Mutations in a nanobody against a Plesiomonas FMN-binding protein

The target is the pyridoxamine 5'-phosphate oxidase-related, FMN-binding protein from Plesiomonas.

Target sequence: MQLSTVAAYLADHQVMALAVQDHEGAWSAPVYYAVLDGDKLIFLSRLDSRHGQALLHHPQAAFSIYSDACQWTEIRGLQGEGQVRLLQGDARDRAKQGYLERFAFIAQDPQLLQSMNKVSWFELEISTLLWLDNQNGLGQRVAIDVKSERFKQVWNARV

Starting nanobody sequence: EVQLVESGGGVVQPGGSLRLSCAASGFTFRDSDMAWYRQAAGIERELIASIKSSGSTDYVDSVKGRFTISRDNSENTMYLQMNSLRAEDTGLYYCARIITLFGERVYWGQGTLVTVSS

Predicted complex (target, then binder):
């Protein structure tokens, strides 16, 4: 399996289904994300949302990233998990720069910028990433080590 | 500067028609979800019709079949065709932009007054 395909898939998608846990059980929320350094997913949410509160108290999350497909053999996607932290200071500023580079339309729209300033910045550091591609076998998943030097080189070389 | 400018309001008899327009500027109109809100005296603003960037529309029950929302992305303009107007349709009509990217935010124009009276 080519790591470049996985890196492109991760970079080219915009939304992840975030799965969190609170005292009432499992909860899922779709969030826009941007990738930082190939192994971090940056997203914004209101701190008083159910998933924002869940992450303050239990800072672990799972996620999935996929597109709907017309054919079973064309289904592809990512699933994974990691540790989430609330970003402040220089870490938030770096994440904001990367997020706006991914979603440049926000930088050009004063009302979108205003809305962005009213929410909190989160970082999911990926600990597990699995790649599903049904063209390689129905339901088979391949573990991707996003921390490896090989994956980092592939991530940094992408156009 | 973001602007939403409503026009087309006025006085009309029950059973009559009006067409409202909303000229938008300062943002990418074709990518934005838009709506009409209405405010009658002593009541909070209520959503009455919405149109997504995809063109998909939704209406509250009280206006279904009488009102039609539409958009012209080449002119950055949204419309509300109001037919079979009733006295209870009297109120201030607001063009609105709906942003859901970071939680729902609604941005309104200044409004245009519609009065339905004999």
């Amino acid at each position: 399996m080519q790591l470049s395909t996985v890196a492109a898939y991760l970079a080219d998608h915009q939304v992840m289904a975030l799965a969190v846990q609170d005292h009432e059980g499992a909860w899922s929320a779709p969030v826009y994300y941007a990738v930082l350094d190939g192994d971090k997913l940056i997203f914004l949410s209101r701190l008083d949302s159910r998933h924002g509160q869940a992450l303050l108290h239990h800072p672990q999350a799972a996620f999935s990233i996929y597109s709907d497909a017309c054919q079973w053999t064309e289904i592809r996607g990512l699933q994974g998990e990691g540790q989430v932290r609330l970003l402040q200071g220089d870490a938030r500023d770096r994440a904001k720069q990367g997020y706006l580079e991914r979603f440049a339309f926000i930088a050009q729209d004063p009302q979108l910028l205003q809305s962005m300033n009213k929410v909190s910045w989160f970082e999911l550091e990926i600990s597990t990433l699995l790649w599903l591609d049904n063209q390689n076998g129905l339901g088979q998943r391949v573990a991707i080590d996003v921390k490896s030097e090989r994956f980092k080189q592939v991530w940094n070389a992408r156009v | 500067e973001v602007q939403l400018v409503e026009s087309g309001g006025g006085v009309v008899q029950p059973g009559g028609s009006l067409r409202l327009s909303c000229a938008a500027s300062g943002f990418t109109f074709r990518d934005s979800d838009m709506a009409w809100y209405r405010q009658a005296a002593g009541i909070e603003r209520e959503l009455i019709a919405s149109i997504k960037s995809s063109g998909s529309t939704d209406y509250v029950d009280s206006v279904k079949g009488r009102f039609t929302i539409s958009r012209d992305n080449s002119e950055n303009t949204m419309y509300l065709q109001m037919n079979s107007l009733r006295a209870e349709d009297t109120g201030l009509y607001y063009c609105a932009r709906i942003i859901t990217l970071f939680g729902e935010r609604v941005y309104w124009g200044q409004g245009t007054l519609v009065t339905v009276s004999s």

All structures and binding effects described here are computed predictions, and none is an experimental measurement.

Would you call L101V+F102V, numbered sequentially along the binder, a gain or a loss for binding? A loss, in the prediction. Both mutations shorten hydrophobic side chains in CDR3, the nanobody's third binding loop, leaving less surface to bury. That may be the cost, but neither the start nor this variant can be placed reliably on the target, so no contact confirms it.

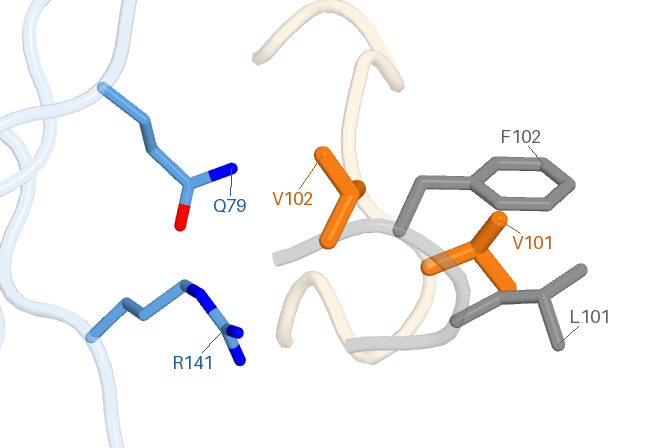
L101V+F102V near target Q79 and R141, with the old binder laid onto the new pose, old side chains in gray, new ones in orange and target residues in blue. The close-ups each come from a single predicted structure, whose polar contacts are dashed; the text goes by what most predictions agree on, which may be fewer bonds.

Can S56T+V106I be regarded as helpful for engaging the target? No, its predicted effect is negligible. Each mutation adds one carbon, at binder position 56 in CDR2 and position 106 in CDR3. Neither new side chain keeps a steady contact with the target, which may be why so little changes. The start remains the best design so far.

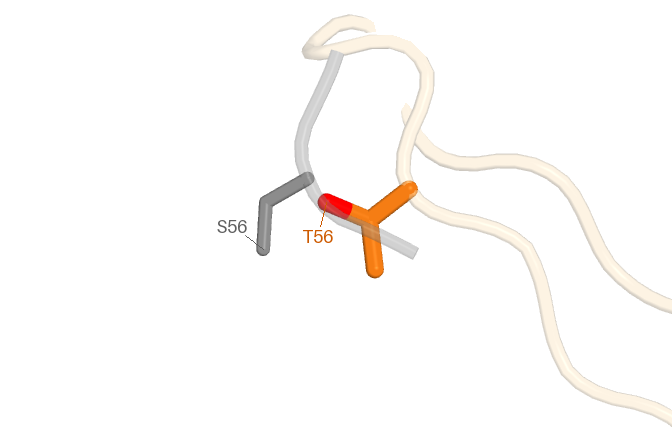
S56T, with no target residue close enough to be drawn.

What is the consequence of I99T+F102W for binding? Predicted binding is reduced. Within CDR3, threonine makes position 99 smaller and more polar, while tryptophan enlarges the aromatic group at 102. With no dependable model of the complex, we cannot tell which mutation is responsible.

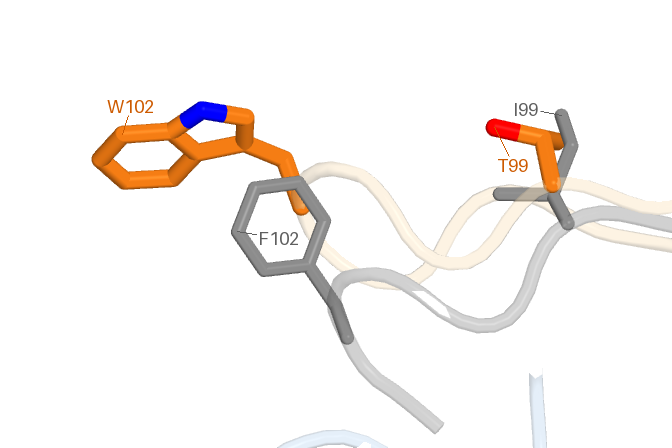
I99T+F102W, with the old binder laid onto the new pose and no target residue near enough to draw.

How does R105G+Y107H change affinity for the target? It is expected to lower it. CDR3 gives up a long, positively charged side chain for flexible glycine, and tyrosine for a smaller ring. The binder's placement is again uncertain, so contacts offer no explanation.

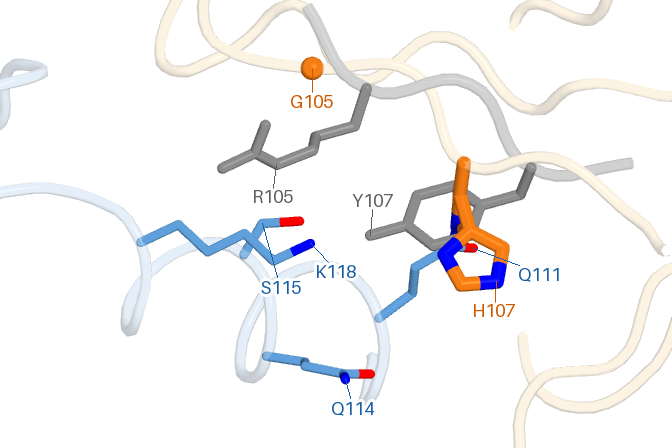
R105G+Y107H beside target Q111, Q114, S115 and K118.

With R97T+F102N, is binding tightened or loosened? Loosened, as modelled. These CDR3 mutations replace a positive charge and a hydrophobic ring with small polar groups. Either loss could matter, and the variant has no trustworthy pose to help us separate them.

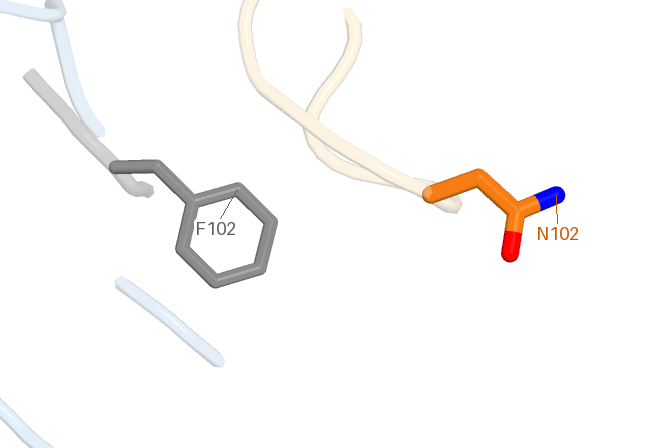
F102N, with the old binder laid onto the new pose and no target residue within drawing distance.

Is the variant with R97N alone a stronger binder? No, it is predicted to be weaker. Its contacts are unresolved, but this time a single mutation accounts for the result. We can infer that binder position 97 benefits from arginine's reach, its charge or both, since asparagine is short and neutral.

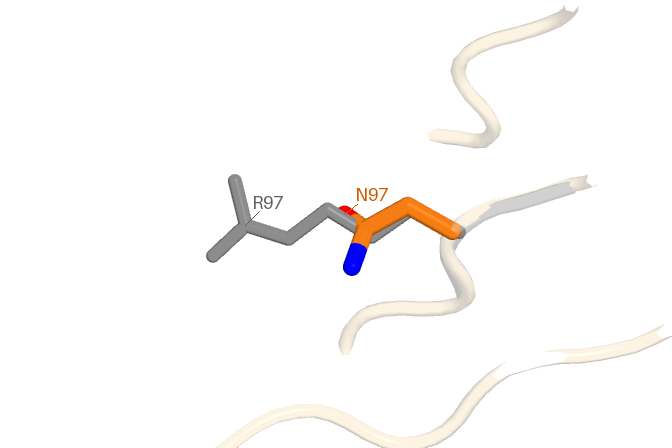
R97N, with the old binder laid onto the new pose and no target residue close enough to show.

Is R97N+I99N, in your view, a gain or a loss? A computed loss against the start. The variant repeats the asparagine at binder position 97 and also makes the nearby hydrophobic position 99 polar. It has no reliable pose, and because R97N is unfavorable by itself, we learn little about I99N. None of the mutations up to here is carried forward.

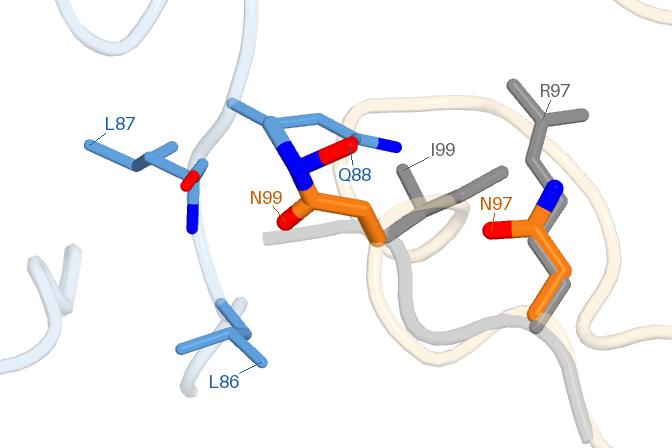
R97N+I99N near target L86, L87 and Q88, with the old binder laid onto the new pose.

Does L101M benefit engagement of the target? Yes, it is predicted to be beneficial. With leucine at this CDR3 position the binder has no well-defined placement. With methionine it does, and binder M101 nestles against target Y32, Y99, F103, F105 and I106, a hydrophobic and mostly aromatic cluster.

Methionine is about as large as leucine, but it is unbranched and more flexible, and its polarizable sulfur interacts well with aromatic rings. It plausibly fits among these residues in a way that a branched side chain cannot. This variant becomes the best design so far.

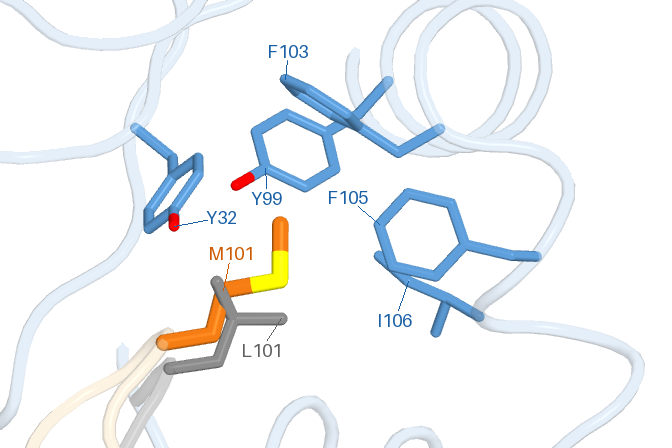
L101M among target Y32, Y99, F103, F105 and I106.

How would you sum up the effect of adding R105S+Y107L to that design? Greatly reduced binding, in the prediction. Before the change, binder Y107 lies against target Q111 and Q114, and hydrogen bonds to Q114, S115 and the backbone of Q111. Binder R105 rests on target S115 and K118, close to the lysine's like charge.

Afterwards the binder can no longer be placed with confidence. Serine removes the charge conflict but offers little surface, and leucine lacks both the ring and the hydroxyl of tyrosine. Losing the tyrosine's hold on this target helix is a likely cost, though the pair does not isolate it.

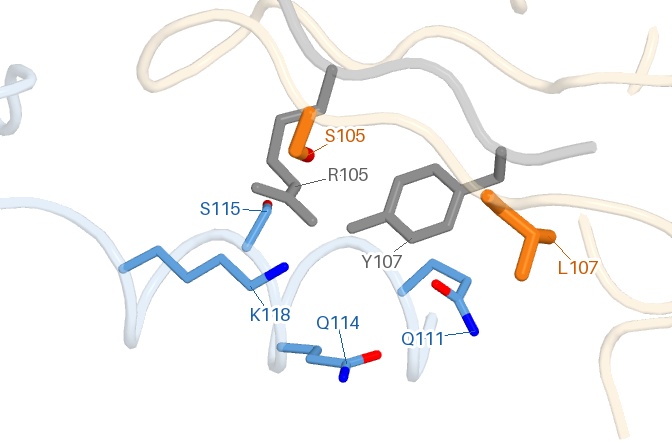
R105S+Y107L beside target Q111, Q114, S115 and K118.

What does M101Y do to affinity? It lowers predicted affinity sharply. Binder M101 fits against the aromatic cluster around target Y32, Y99 and F103, whereas the tyrosine variant has no dependable pose. A ring might seem a natural partner for other rings, but tyrosine is bulky, rigid and polar at its tip, and the space probably accommodates it poorly. Methionine stays.

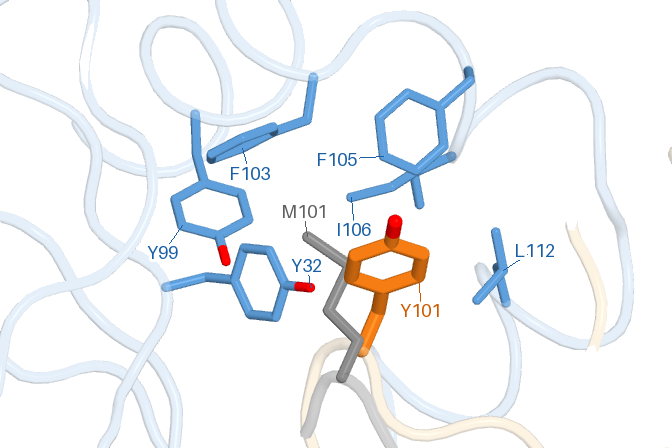
M101Y laid onto the earlier design's pose, with target Y32, Y99, F103, F105, I106 and L112.

Does R105E+Y107S tighten or loosen binding? It loosens it, according to the model. Binder E105 replaces arginine's charge conflict with a salt bridge to target K118, and hydrogen bonds to target S115. Binder S107 makes a hydrogen bond to target Q111 but loses the tyrosine's packing and its bonds to Q114 and S115. Binder I99 also comes away from target L112.

The new charge pairing looks favorable, so a reasonable reading is that the losses around binder positions 107 and 99 outweigh it. Neither mutation is kept.

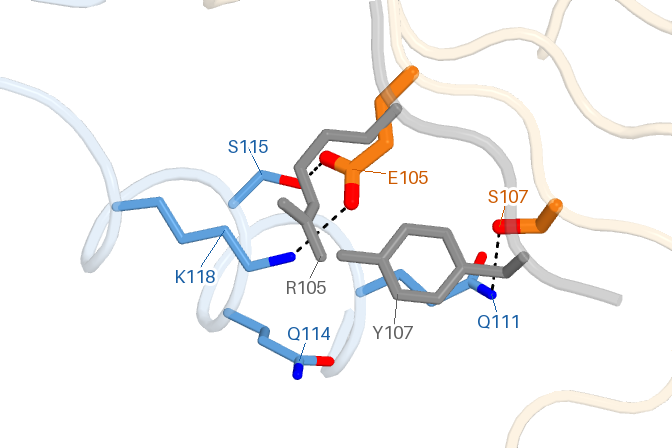
R105E+Y107S with target Q111, Q114, S115 and K118.

Does Y107K make a stronger binder? No, a far weaker one is predicted. The tyrosine's contacts with target Q111, Q114 and S115 give way to an uncertain placement of the whole binder. Here position 107 changes alone, so its importance is clearer. Lysine can donate hydrogen bonds, but it has no flat ring to lay against the helix, and its positive charge may be unwelcome there.

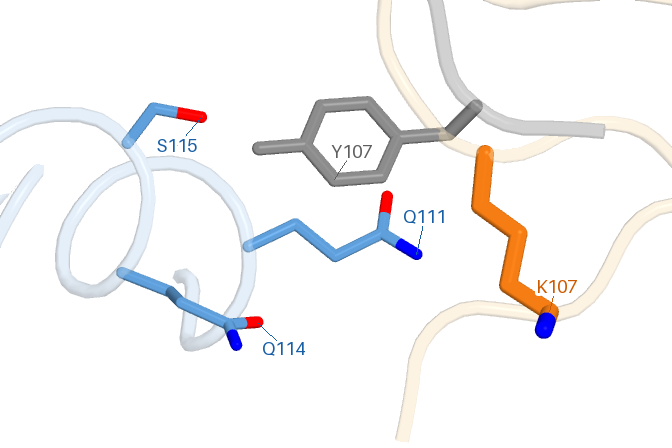
Y107K beside target Q111, Q114 and S115.

Would you expect a gain or a loss from I99Q+Y107F? A large predicted loss. In the best design so far, binder I99 leans on target Q111 and L112, while binder Y107 both packs and hydrogen bonds along the same helix. The variant has no reliable pose.

Phenylalanine keeps the ring without the hydroxyl, and glutamine brings a polar amide to a position that touches leucine. Either could be costly, so we can say only that keeping a ring at 107 is not enough in this combination.

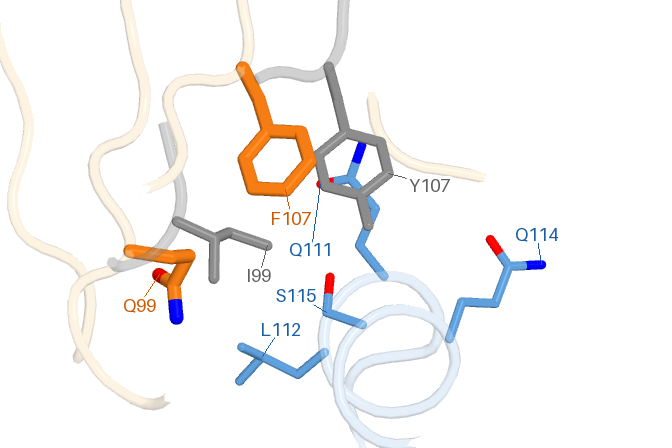
I99Q+Y107F with target Q111, L112, Q114 and S115.

Can G26M be counted as beneficial? No, it is inconsequential in the prediction. Binder G26, in CDR1, only grazes target P110, and the much longer methionine does no more. The added hydrophobic surface apparently finds nowhere to bury itself at this edge of the site. The best design so far still carries only L101M.

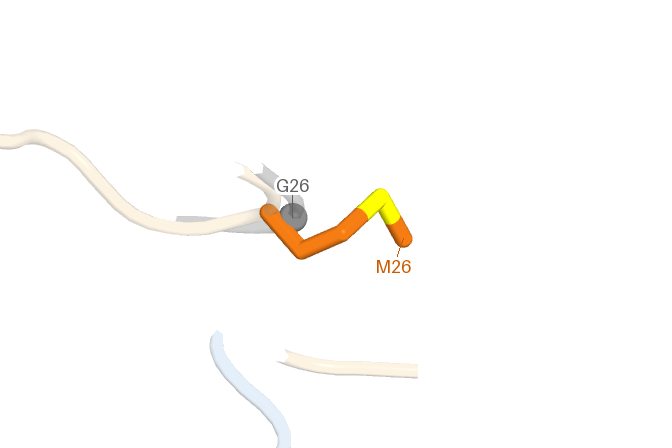
G26M, with no target residue near enough to be drawn.

What follows for binding from G103E+R105D? Predicted binding is enhanced. Binder G103 has no lasting target contact, while E103 reaches target S45 and R46. At binder position 105, aspartate replaces the arginine that sat near a like charge, forming a salt bridge with target K118 and a hydrogen bond with target S115.

Nearby contacts shift too. Binder F102 now touches target I106, and binder Y107 gains a hydrogen bond to the backbone of target S115 while losing the one to Q114. Charge complementarity is an attractive explanation, although this pair alone cannot assign the credit. Both mutations enter the best design so far.

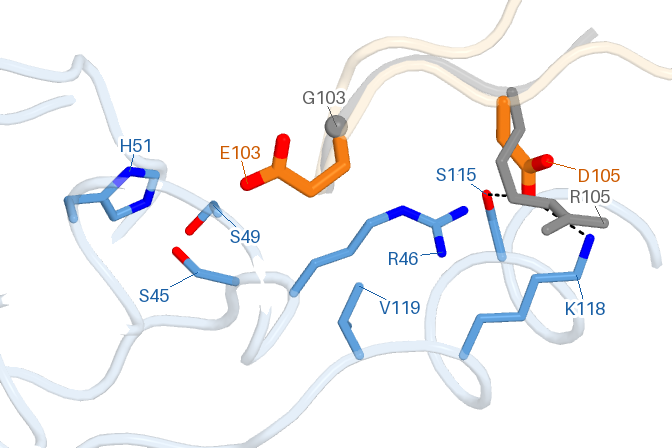
G103E+R105D with target S45, R46, S115 and K118 among the residues drawn.

Which way does S54G+E103G move affinity? Upward, as computed. Binder position 54, in CDR2, makes no steady target contact as either serine or glycine. Returning binder position 103 to glycine gives up the packing against target S45 and R46, so the contacts do not explain the improvement.

Glycine might let either loop adopt a more comfortable shape, but that is conjecture. The design evidently does not need E103, which suggests that R105D was the useful part of the previous pair. This variant is now the best design so far, carrying S54G+L101M+R105D.

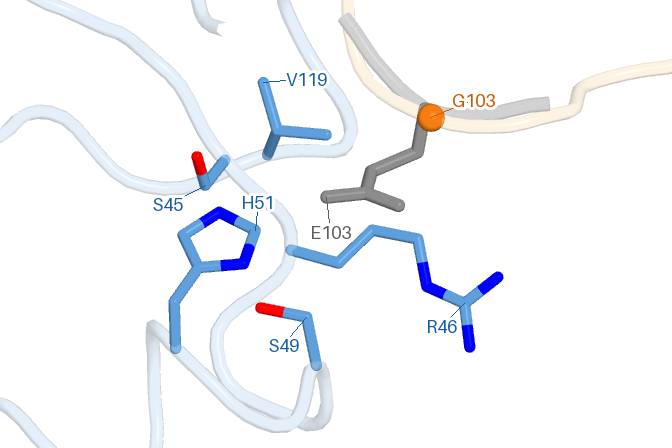
E103G near target S45, R46, S49, H51 and V119.

With M101F+D105H, does the hold on the target tighten or loosen? It loosens greatly in the model. Binder F101 touches the same target residues as methionine did, Y32, Y99, F103, F105 and I106, and binder F102 even gains a contact with target L112. Binder H105 still lies against target S115 and K118, but the hydrogen bond and salt bridge are gone.

The loss may come from those missing polar interactions, from a rigid ring fitting less well at 101, or from both. Touching the same neighbors does not guarantee an equally good fit, and the variant is set aside.

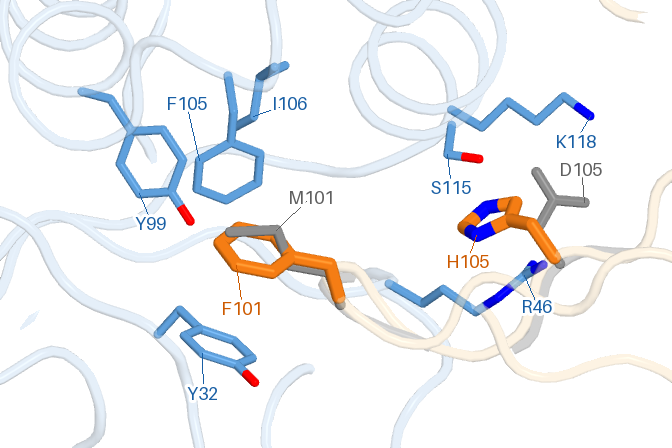
M101F+D105H with target Y32, R46, Y99, F105, I106, S115 and K118.

Is the R97V variant a stronger binder? No, it is predicted to be much weaker. Binder R97 forms a salt bridge with target D109, and both hydrogen bonds to and rests against target Q111. Valine's short, nonpolar side chain can supply neither polar interaction, and the variant has no convincing pose. A need for a long, positive side chain would also explain the earlier result with R97N.

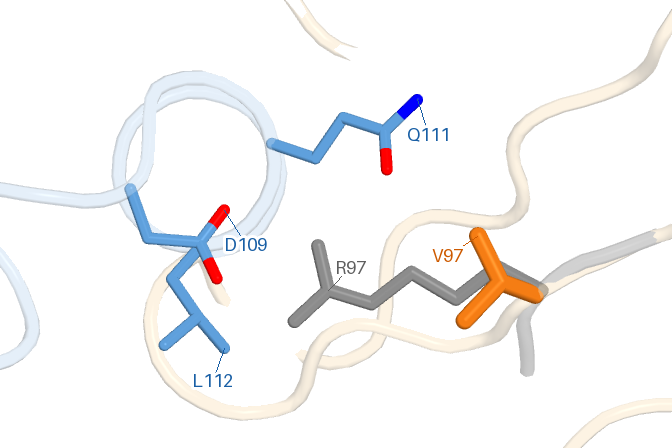
R97V laid onto the earlier design's pose, with target D109, Q111 and L112.

The best design overall is therefore S54G+L101M+R105D. It is predicted to bind far better than the start, with moderate confidence in the modelled interface.

Final sequence: EVQLVESGGGVVQPGGSLRLSCAASGFTFRDSDMAWYRQAAGIERELIASIKSGGSTDYVDSVKGRFTISRDNSENTMYLQMNSLRAEDTGLYYCARIITMFGEDVYWGQGTLVTVSS

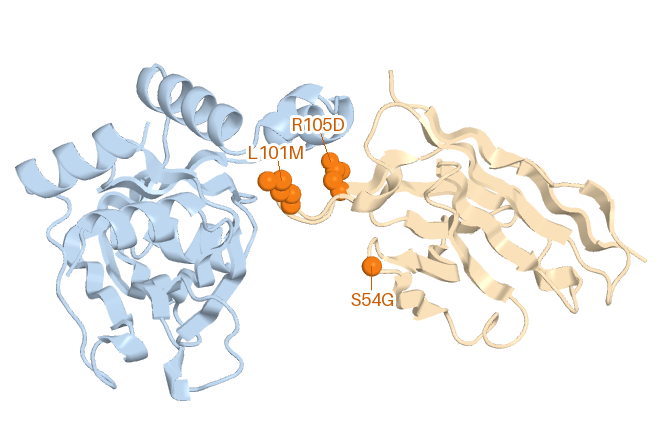
The whole final complex, with the target in pale blue, the binder in pale orange and the side chains that differ from the start as orange spheres.

So what does this target want from a binder? The predictions favor an interface carried by CDR3, with hydrophobic packing supported by well-matched charges. At binder position 101 they favor flexible methionine against target Y32, Y99, F103, F105 and I106. Next to it, binder F102 sets a hydrophobic ring against target L44, Y99, I106, S115, M116 and V119, and binder I99 covers target Q111 and L112. Every variant replacing F102 or I99 fares worse, though always alongside another mutation. Framework residue V2 of the binder adds packing against target P110 and Q111, but its contribution is untested.

For the polar contacts, the predictions favor a long, positive arginine at binder position 97 facing target D109, an acidic residue such as aspartate at 105 facing target K118 and S115, and tyrosine at 107 to pack and hydrogen bond along target Q111, Q114 and S115. Glycine at binder positions 54 and 103 is favored as a pair, for reasons the contacts leave open.

The predictions argue against shortening and neutralizing binder R97, replacing binder Y107, or putting tyrosine or leucine in place of binder M101. With less certainty, because the evidence comes from paired mutations, they also discourage phenylalanine at 101, polar side chains at 99 or 102, and arginine or histidine opposite target K118.